# Side-chain replacements in an antibody Fv against MgrA

A phenylalanine in a surface loop, flanked by helices bearing arginines and lysines, marks the site on the target, the HTH-type transcriptional regulator MgrA from Actinomycetes. All structures and binding effects described here are computed, and none has been measured.

Target sequence: MTAQPATPPLSAAQDNPLSWAVFTLARSHRALAASLLAPLGLFPGQELMLFQLWDCDGRSQKELGDLQKLDHSTVAKSVQRLERAGLVTRSRSSEDGRVTLVHLTHKGRALEQPVRAAWAELEERTAHSLSADQREVFATTAARLLAAIEATPPAPLLLNSVEASE

Starting Fv: VH: QVQLVQSGAEVKKPGASVKVSCKASGYTFTNYTMHWVRQAPGQRLEWMGWITAKVGFTRYSQKFQDRVTITRDTSTTTAYMELSSLRSEDTAVYYCALLDFGYPYHRTEIWGQGTMVTVSS VL: DIVMTQSPDSLAVSLGERATINCKSSQSLYDIYMLENLLAWYQQKPGQPPNLLIYWASTRASGVPDRFSGSGSGTDFTLTISSLQAEDVAVYYCHQEWEEPFTFGGGTKVEIK

Folding the sequences together gives this model.
């Protein structure tokens, strides 16, 4: 009887170990955040917007979008979900009627401590196997990688390079 | 063993209220959100609302907003759904459920056995 | 509310053959924070609560056989049973988890031909 063929190792992980590590870590980290936020009635990303409002209530919808690098339609939808959840309200600025301001409700304010506790748990469960030095090296290294990526302008979505071959 | 055990079947007249209980055991009650879902005979499942176990916030489907109240008692690890002003179309099986159990590494769901509520004159 | 439309309403398939169920949402279910489509598939047998098969459009839940697979993104999703077994006779529902109210499809009844 011939031996059964082994399942080949994933070549993308072997050939591109850094990119694979970033992708798989990010996916698992987002999933862990989701599990810690679900008992609080939040999807991942909603707490990021709430953090900005806990720091400074009454930010404009545009400012919230700019701080999170979201386009206008995406931030508007995100704020709408928070409003439907009773966590924020929207109003027009008295100084410029085209500006939408976002304010915390009592429910939204009450979530600050539980969410900060959830993020503290996220931090510990993510990094519990690392020493303080290892955590610092990882954070510093990740920040360098992020800075390098953000310094490179994004390519056009449908770039046609045929004309470069003259 | 994780379990959700619901109260027994109920027969109600139109205009009455019903309160279904859901006793949870085998897990840390405050770590999960309790959902309520109903299913009329031969119809699709219909999400009614949820309660966050940790903080006690509720969200209701707009369809039920005026008639539903979801509560929980952390000392008895029991959730409750009360539906008022019952109509014949409220005849359904009512479920409590943990829809995010075992998240994030692998998701499982735990459903109660269902409580049949019959509304008839 | 996000409307979930399933097709077909019922499906008769011979044992061992492929069953394909389609689900369409009235808006995209893609979540930019999770980088996942917030769509689940459920199996329900008579007199039982629903049983989760697939979440995030394509991820099998714990204990679900390999013959069940989900695919699709955005607004168009598919549940496939690659080799139908007798125990797969049930009603199947898609369910969006993108925003409240978390709505379900109308269901697809799968039967043995």
């Amino acid at each position: 009887m011939t031996a059964q063929p082994a399942t080949p190792p994933l070549s993308a992980a072997q050939d591109n170990p850094l990119s694979w590590a970033v992708f798989t870590l990010a996916r698992s980290h987002r999933a862990l955040a989701a599990s810690l936020l679900a008992p609080l009635g939040l999807f991942p990303g909603q707490e990021l917007m709430l953090f900005q409002l806990w720091d400074c209530d009454g930010r404009s919808q545009k400012e919230l979008g700019d701080l999170q690098k979201l386009d206008h339609s995406t931030v508007a939808k995100s704020v709408q979900r928070l409003e439907r959840a009773g966590l924020v309200t929207r109003s027009r600025s008295s100084e410029d009627g085209r500006v939408t301001l976002v304010h915390l409700t009592h429910k939204g304010r009450a979530l600050e401590q539980p969410v900060r506790a959830a993020w503290a748990e996220l931090e510990e469960r993510t990094a519990h196997s690392l020493s303080a030095d290892q955590r610092e090296v990882f954070a510093t290294t990740a920040a360098r990688l992020l800075a390098a990526i953000e310094a490179t302008p994004p390519a056009p979505l449908l770039l046609n390079s045929v004309e470069a071959s003259e | 063993q994780v379990q959700l055990v619901q109260s027994g079947a109920e027969v109600k007249k139109p205009g009455a209220s019903v309160k279904v209980s859901c006793k949870a055991s085998g897990y840390t009650f405050t770590n999960y959100t309790m959902h309520w879902v109903r299913q009329a005979p031969g119809q699709r499942l219909e999400w009614m609302g949820w309660i966050t176990a940790k903080v006690g916030f509720t969200r209701y489907s707009q369809k039920f907003q005026d008639r539903v109240t979801i509560t929980r008692d952390t000392s008895t690890t029991t959730a409750y759904m009360e539906l008022s002003s019952l109509r014949s179309e409220d005849t359904a099986v009512y479920y409590c459920a943990l829809l995010d159990f075992g998240y994030p590494y692998h998701r499982t769901e735990i459903w109660g056995q269902g409580t049949m509520v019959t509304v008839s004159s | 509310d996000i409307v979930m439309t399933q097709s077909p309403d019922s499906l008769a398939v011979s044992l061992g053959e492929r069953a394909t169920i389609n689900c369409k949402s009235s808006q995209s279910l893609y979540d930019i924070y999770m980088l996942e489509n917030l769509l689940a598939w459920y199996q329900q047998k008579p007199g039982q609560p629903p049983n989760l098969l697939i979440y995030w459009a394509s991820t099998r839940a714990s204990g679900v056989p390999d013959r069940f697979s989900g695919s699709g993104s955005g607004t168009d999703f598919t549940l496939t049973i690659s080799s139908l077994q007798a125990e797969d006779v049930a009603v199947y529902y898609c369910h969006q988890e993108w925003e409240e109210p978390f709505t379900f499809g109308g269901g697809t009844k799968v039967e043995i031909k």

Binder residues carry H: or L: for the heavy or light chain, and target residues have no prefix. Numbering is sequential along each chain. A script makes each candidate from the current lead, initially the starting Fv.

## The P39–G45 segment and its neighbors

The first candidate is H:V55→T/H:P104→E. H:V55 in CDR-H2 rests against P114, and H:P104 in CDR-H3 against A31 and L32. The calculation disfavors the pair and finds no reliable pose. Both replacements bring polar groups to nonpolar surfaces, which probably costs desolvation energy, but their effects cannot be separated.

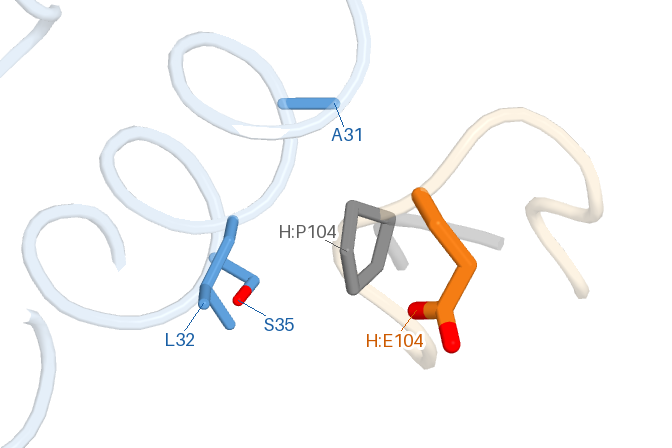
H:P104→E, overlaid on the earlier pose near A31, L32 and S35, with the old side chain gray, the new one orange and target residues blue. These views use one predicted model apiece and draw its polar contacts as dashes; only those that persist from model to model count as bonds in the text.

In H:N31→I/L:M34→L, the original asparagine only grazes P39, while the CDR-L1 methionine lies against R30, A34 and P44 and hydrogen-bonds to R30 through its backbone. This candidate is disfavored, and its placement is uncertain. Branched leucine may fit less well than flexible methionine, although the isoleucine could also be responsible.

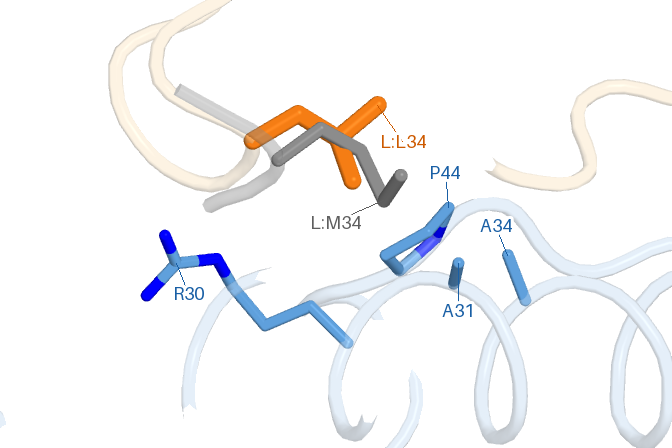
L:M34→L beside R30, A31, A34 and P44.

L:W98→Y replaces a CDR-L3 tryptophan that covers K77 and R81 and makes a backbone hydrogen bond to R81. The calculation is indifferent, so the starting Fv remains the current lead. Tyrosine only brushes both residues, while L:E100 gains packing against F43, perhaps offsetting the loss.

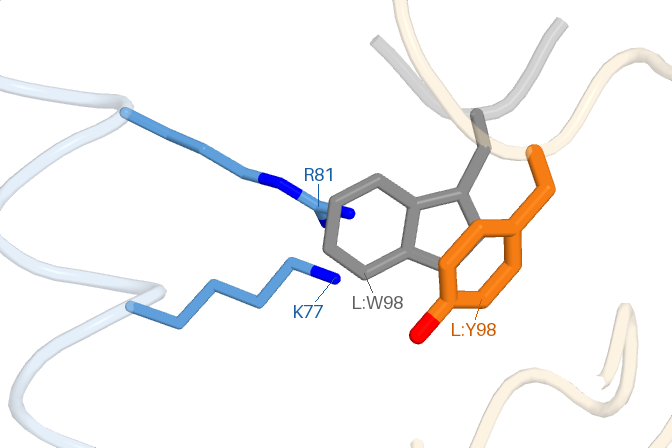
L:W98→Y next to K77 and R81.

H:T52→R changes a small CDR-H2 residue tucked against P39 and L40. It is strongly disfavored. No dependable pose emerges, and a plausible reading is that arginine is too long for a position so close to the target.

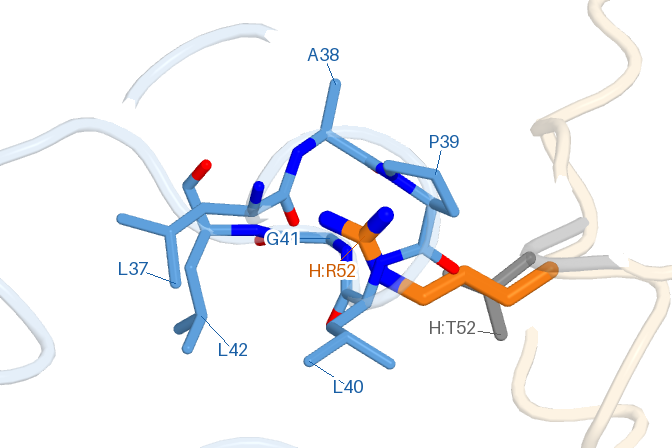
H:T52→R, overlaid on the earlier pose beside target residues L37 to L42.

## The light chain and the K77–A85 helix

L:E99→M removes a CDR-L3 glutamate that forms salt bridges with K77 and R84. The calculation favors it, and it becomes the current lead. Methionine lies along Q80, R81 and R84. Elsewhere, H:R59 moves its hydrogen bond from the backbone of R84 to that of G41, H:F57 trades K107 for A110, L:L38 reaches F43 and H:P104 leaves L32. Exposed salt bridges often yield little net energy, so covering the aliphatic stems of these polar residues may be worth more.

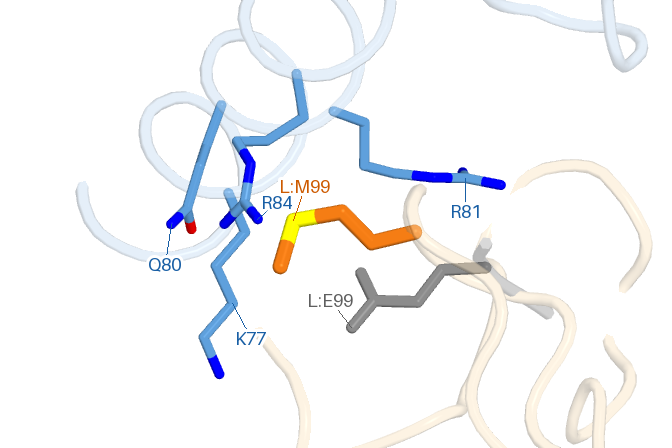
L:E99→M among K77, Q80, R81 and R84.

L:L35→R/L:M99→Y exchanges that methionine, seated on Q80, R81 and R84, along with a leucine that skims R30. The pair is strongly disfavored. Arginine packs against R30, bringing like charges together, and tyrosine keeps R81 and R84 but loses Q80. The contacts of L:L38 with F43 and L:E100 with A85 also disappear. Repulsion, the rigid ring or both could explain the result.

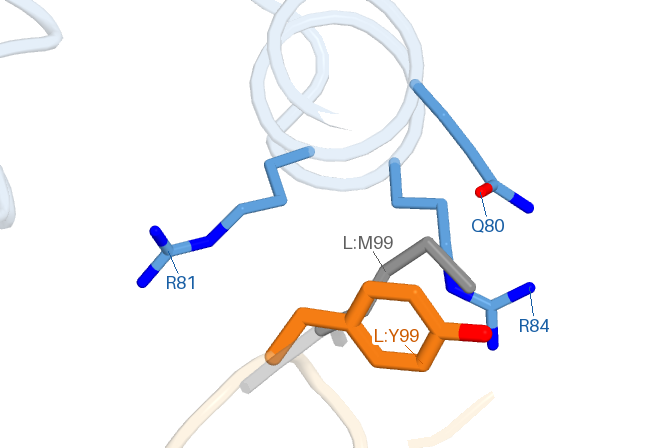
L:M99→Y against Q80, R81 and R84.

L:P101→D alters a CDR-L3 proline in marginal contact with R84. The calculation disfavors the replacement. Aspartate finds no lasting partner, H:R59 comes close to the like-charged R84, and CDR-H2 loses L40, A110 and P114 while regaining K107. Such distant effects suggest that proline shapes its loop and thereby helps orient the Fv.

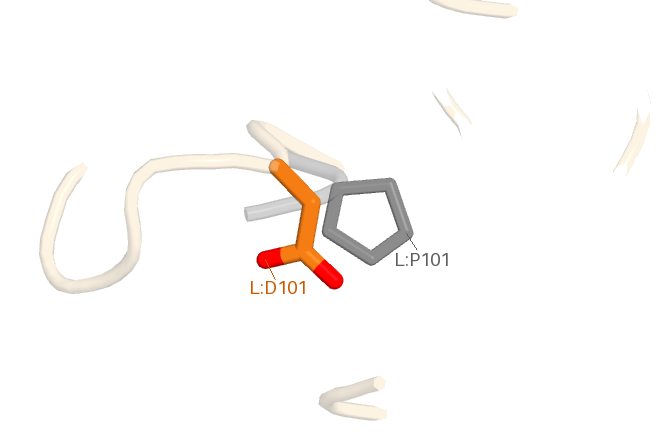
L:P101→D, with the old binder overlaid on the new pose and no target residue close enough to draw.

L:Y33→F/L:P101→Y changes the same proline near R84, plus a CDR-L1 tyrosine that rests on P44 and G45 and hydrogen-bonds to Q68. This candidate is also disfavored. Phenylalanine keeps the packing and adds L70 but loses the hydrogen bond, and L:Y101 hardly reaches R84. The pose shifts, and CDR-H2 gives up G41, L40 and P114 while gaining contacts at P39 and K107. The resemblance to the preceding candidate points tentatively to loss of the proline.

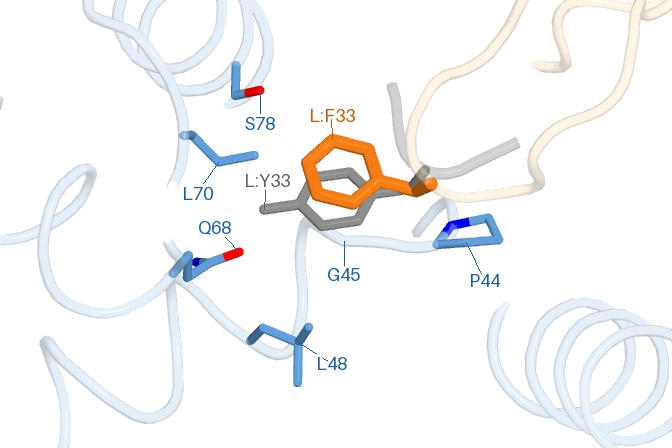
L:Y33→F near P44, G45, Q68 and L70.

## The heavy-chain loops and the adjoining edge of CDR-L3

H:Y103→W enlarges a CDR-H3 ring that sits on A34. The calculation shows no clear preference, and tyrosine stays. Tryptophan touches the same alanine while L:L38 loses F43, so the larger ring apparently finds nothing more to cover.

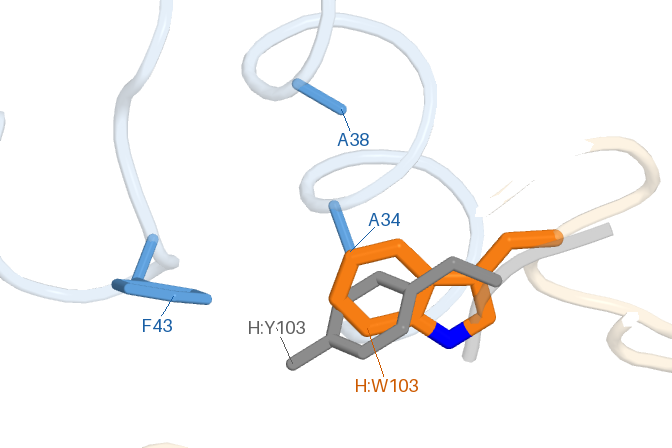
H:Y103→W beside A34, A38 and F43.

H:T52→W/H:Y105→K replaces the threonine against P39 and L40, and a tyrosine that contacts R27 and A31 and hydrogen-bonds to the R27 backbone. The calculation strongly disfavors the combination and cannot place it with confidence. Together with the earlier arginine, this suggests little room at H:T52, though losing the tyrosine may contribute.

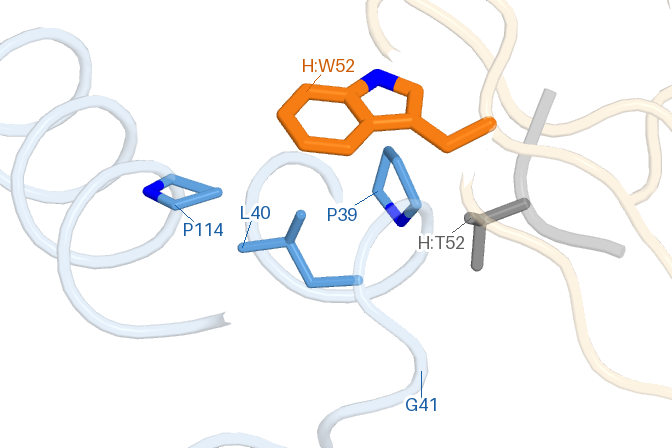
H:T52→W near P39, L40, G41 and P114.

In L:Q27→K/L:E100→Y, the outgoing glutamine lightly touches Q80 and the glutamate leans on A85. This pair is strongly disfavored, with no trustworthy pose to inspect. Both replacements make the binder more positive near a helix carrying K77, R81 and R84, so an electrostatic penalty is plausible.

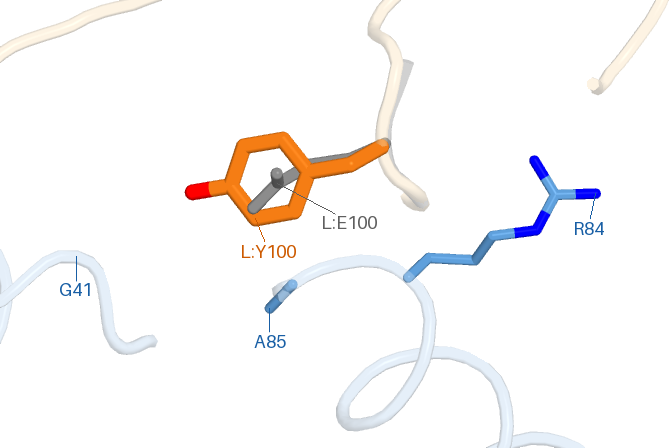
L:E100→Y near G41, R84 and A85.

H:A53→P/H:F57→M changes a CDR-H2 alanine at the fringe of P39 and a phenylalanine lying on A110 and L111. Favored by the calculation, both replacements join L:M99 in the current lead. Proline has no persistent target contact, and methionine packs against K107 and L111. The proline may stiffen the loop, or the flexible methionine may follow the helix surface better, but neither is tested alone.

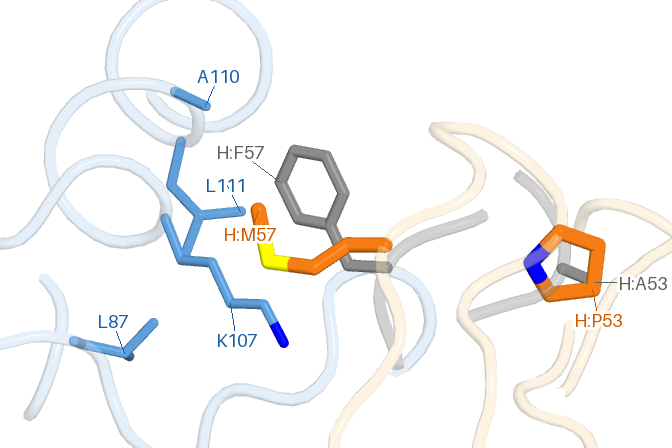
H:F57→M and H:A53→P with L87, K107, A110 and L111.

H:V55→I/H:E109→N involves the valine on P114 and a CDR-H3 glutamate with no stable target contact. The calculation favors this candidate, which becomes the current lead. Isoleucine keeps P114 and also reaches L40, while asparagine remains out of contact. The extra carbon plausibly fills a nonpolar gap, consistent with the disfavored candidate carrying polar threonine here, although removing the charge may also matter.

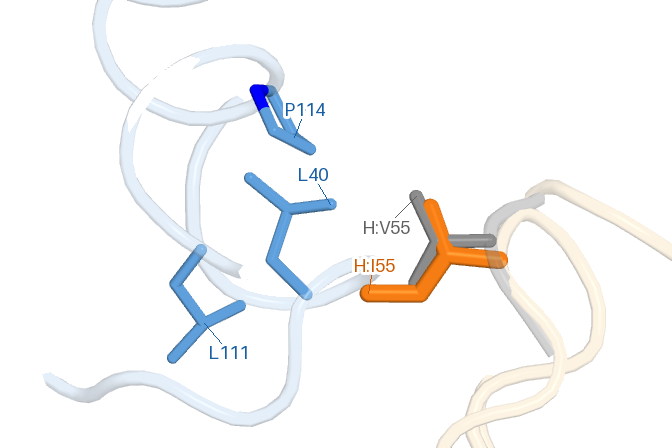
H:V55→I beside L40, L111 and P114.

## CDR-L1 and the aromatic side chains

L:Y30→F removes the hydroxyl from a tyrosine that has no regular partner on the target. It is neither favored nor disfavored and is not kept. Phenylalanine merely grazes E163 near the target's C-terminus, as might be expected of a peripheral position.

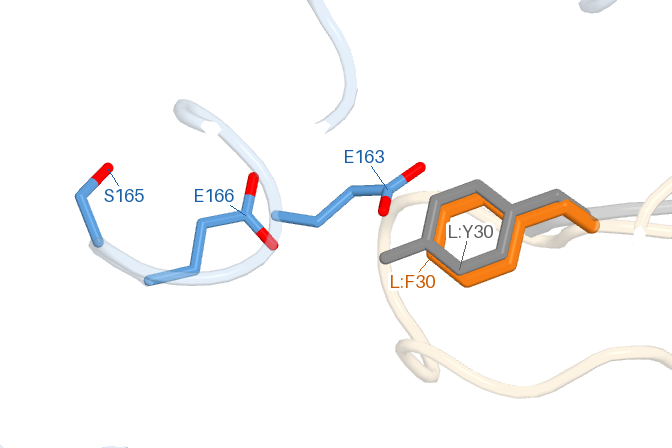
L:Y30→F near E163, S165 and E166.

H:Y103→F/L:Y33→F affects the heavy-chain tyrosine, now resting on S35, and the light-chain tyrosine that contacts R30, P44, G45 and Q68. The calculation rates it about level with the current lead, which stands. H:F103 only skims A34. L:F33 loses the Q68 hydrogen bond but retains its packing and its backbone bond to R30. Both hydroxyls appear dispensable, which further implicates the proline replacement in L:Y33→F/L:P101→Y.

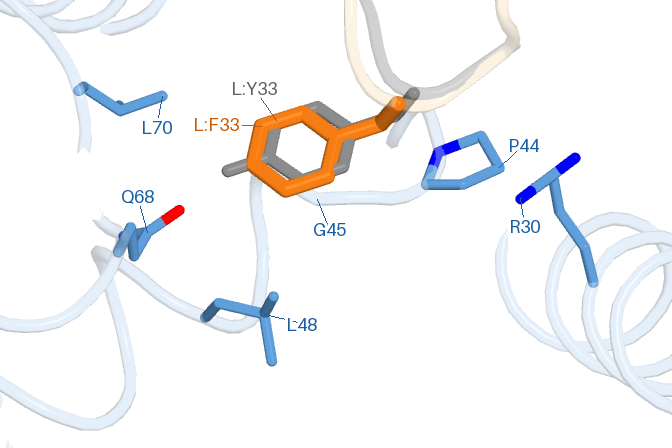
L:Y33→F among R30, P44, G45 and Q68.

L:Q27→Y/L:W98→Q replaces the glutamine at the edge of Q80 and the tryptophan that covers R81 and bonds to it through the backbone. The pair is disfavored. Yet tyrosine packs against K77 and hydrogen-bonds to Q80, L:Q98 adds a side-chain bond to R81, and the L:E100 backbone bonds to R84. These gains do not explain the outcome, though exposed hydrogen bonds may be poor compensation for an aromatic ring at L:W98.

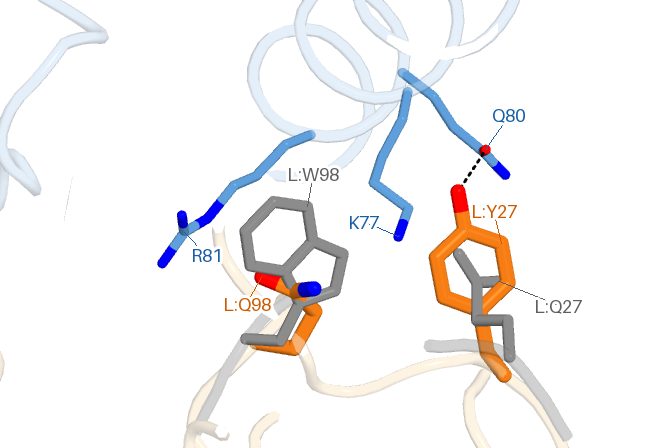
L:W98→Q and L:Q27→Y with K77, Q80 and R81.

## The interface as a whole

The best design carries H:A53→P/H:V55→I/H:F57→M/H:E109→N/L:E99→M. The calculation strongly favors it over the starting Fv, and its interface is predicted with moderate confidence.

Final Fv: VH: QVQLVQSGAEVKKPGASVKVSCKASGYTFTNYTMHWVRQAPGQRLEWMGWITPKIGMTRYSQKFQDRVTITRDTSTTTAYMELSSLRSEDTAVYYCALLDFGYPYHRTNIWGQGTMVTVSS VL: DIVMTQSPDSLAVSLGERATINCKSSQSLYDIYMLENLLAWYQQKPGQPPNLLIYWASTRASGVPDRFSGSGSGTDFTLTISSLQAEDVAVYYCHQEWMEPFTFGGGTKVEIK

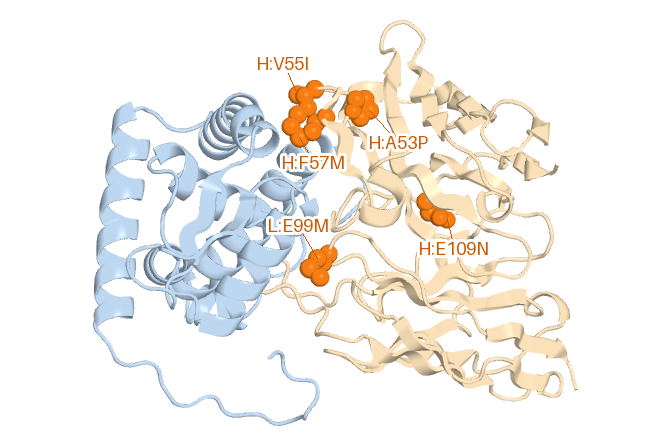
The final complex, with the target pale blue, the binder pale orange and side chains that differ from the start as orange spheres.

The predictions favor a binder that fits closely around the P39–G45 segment. H:W50 meets G41, a small residue at H:T52 sits against P39 and L40, and H:F101, L:L38 and L:F102 gather around F43. A ring at L:Y33 covers P44 and G45, apparently with or without its hydroxyl. Toward L40, L111 and P114, the favored designs carry nonpolar H:I55 and H:M57, although each arrives with a second replacement.

Along the basic helix, the predictions prefer methionine to glutamate at L:M99, with an aromatic residue at L:W98 and proline retained at L:P101. L:D1 and L:D31 supply modelled salt bridges to R84 and R81, respectively. Aromatic exchanges at H:Y103 and L:Y30 make little computed difference. The predictions argue against bulk at H:T52 and, less certainly because the evidence comes from pairs, against polar groups on the nonpolar patches and added positive charge near R30 or the K77–A85 helix.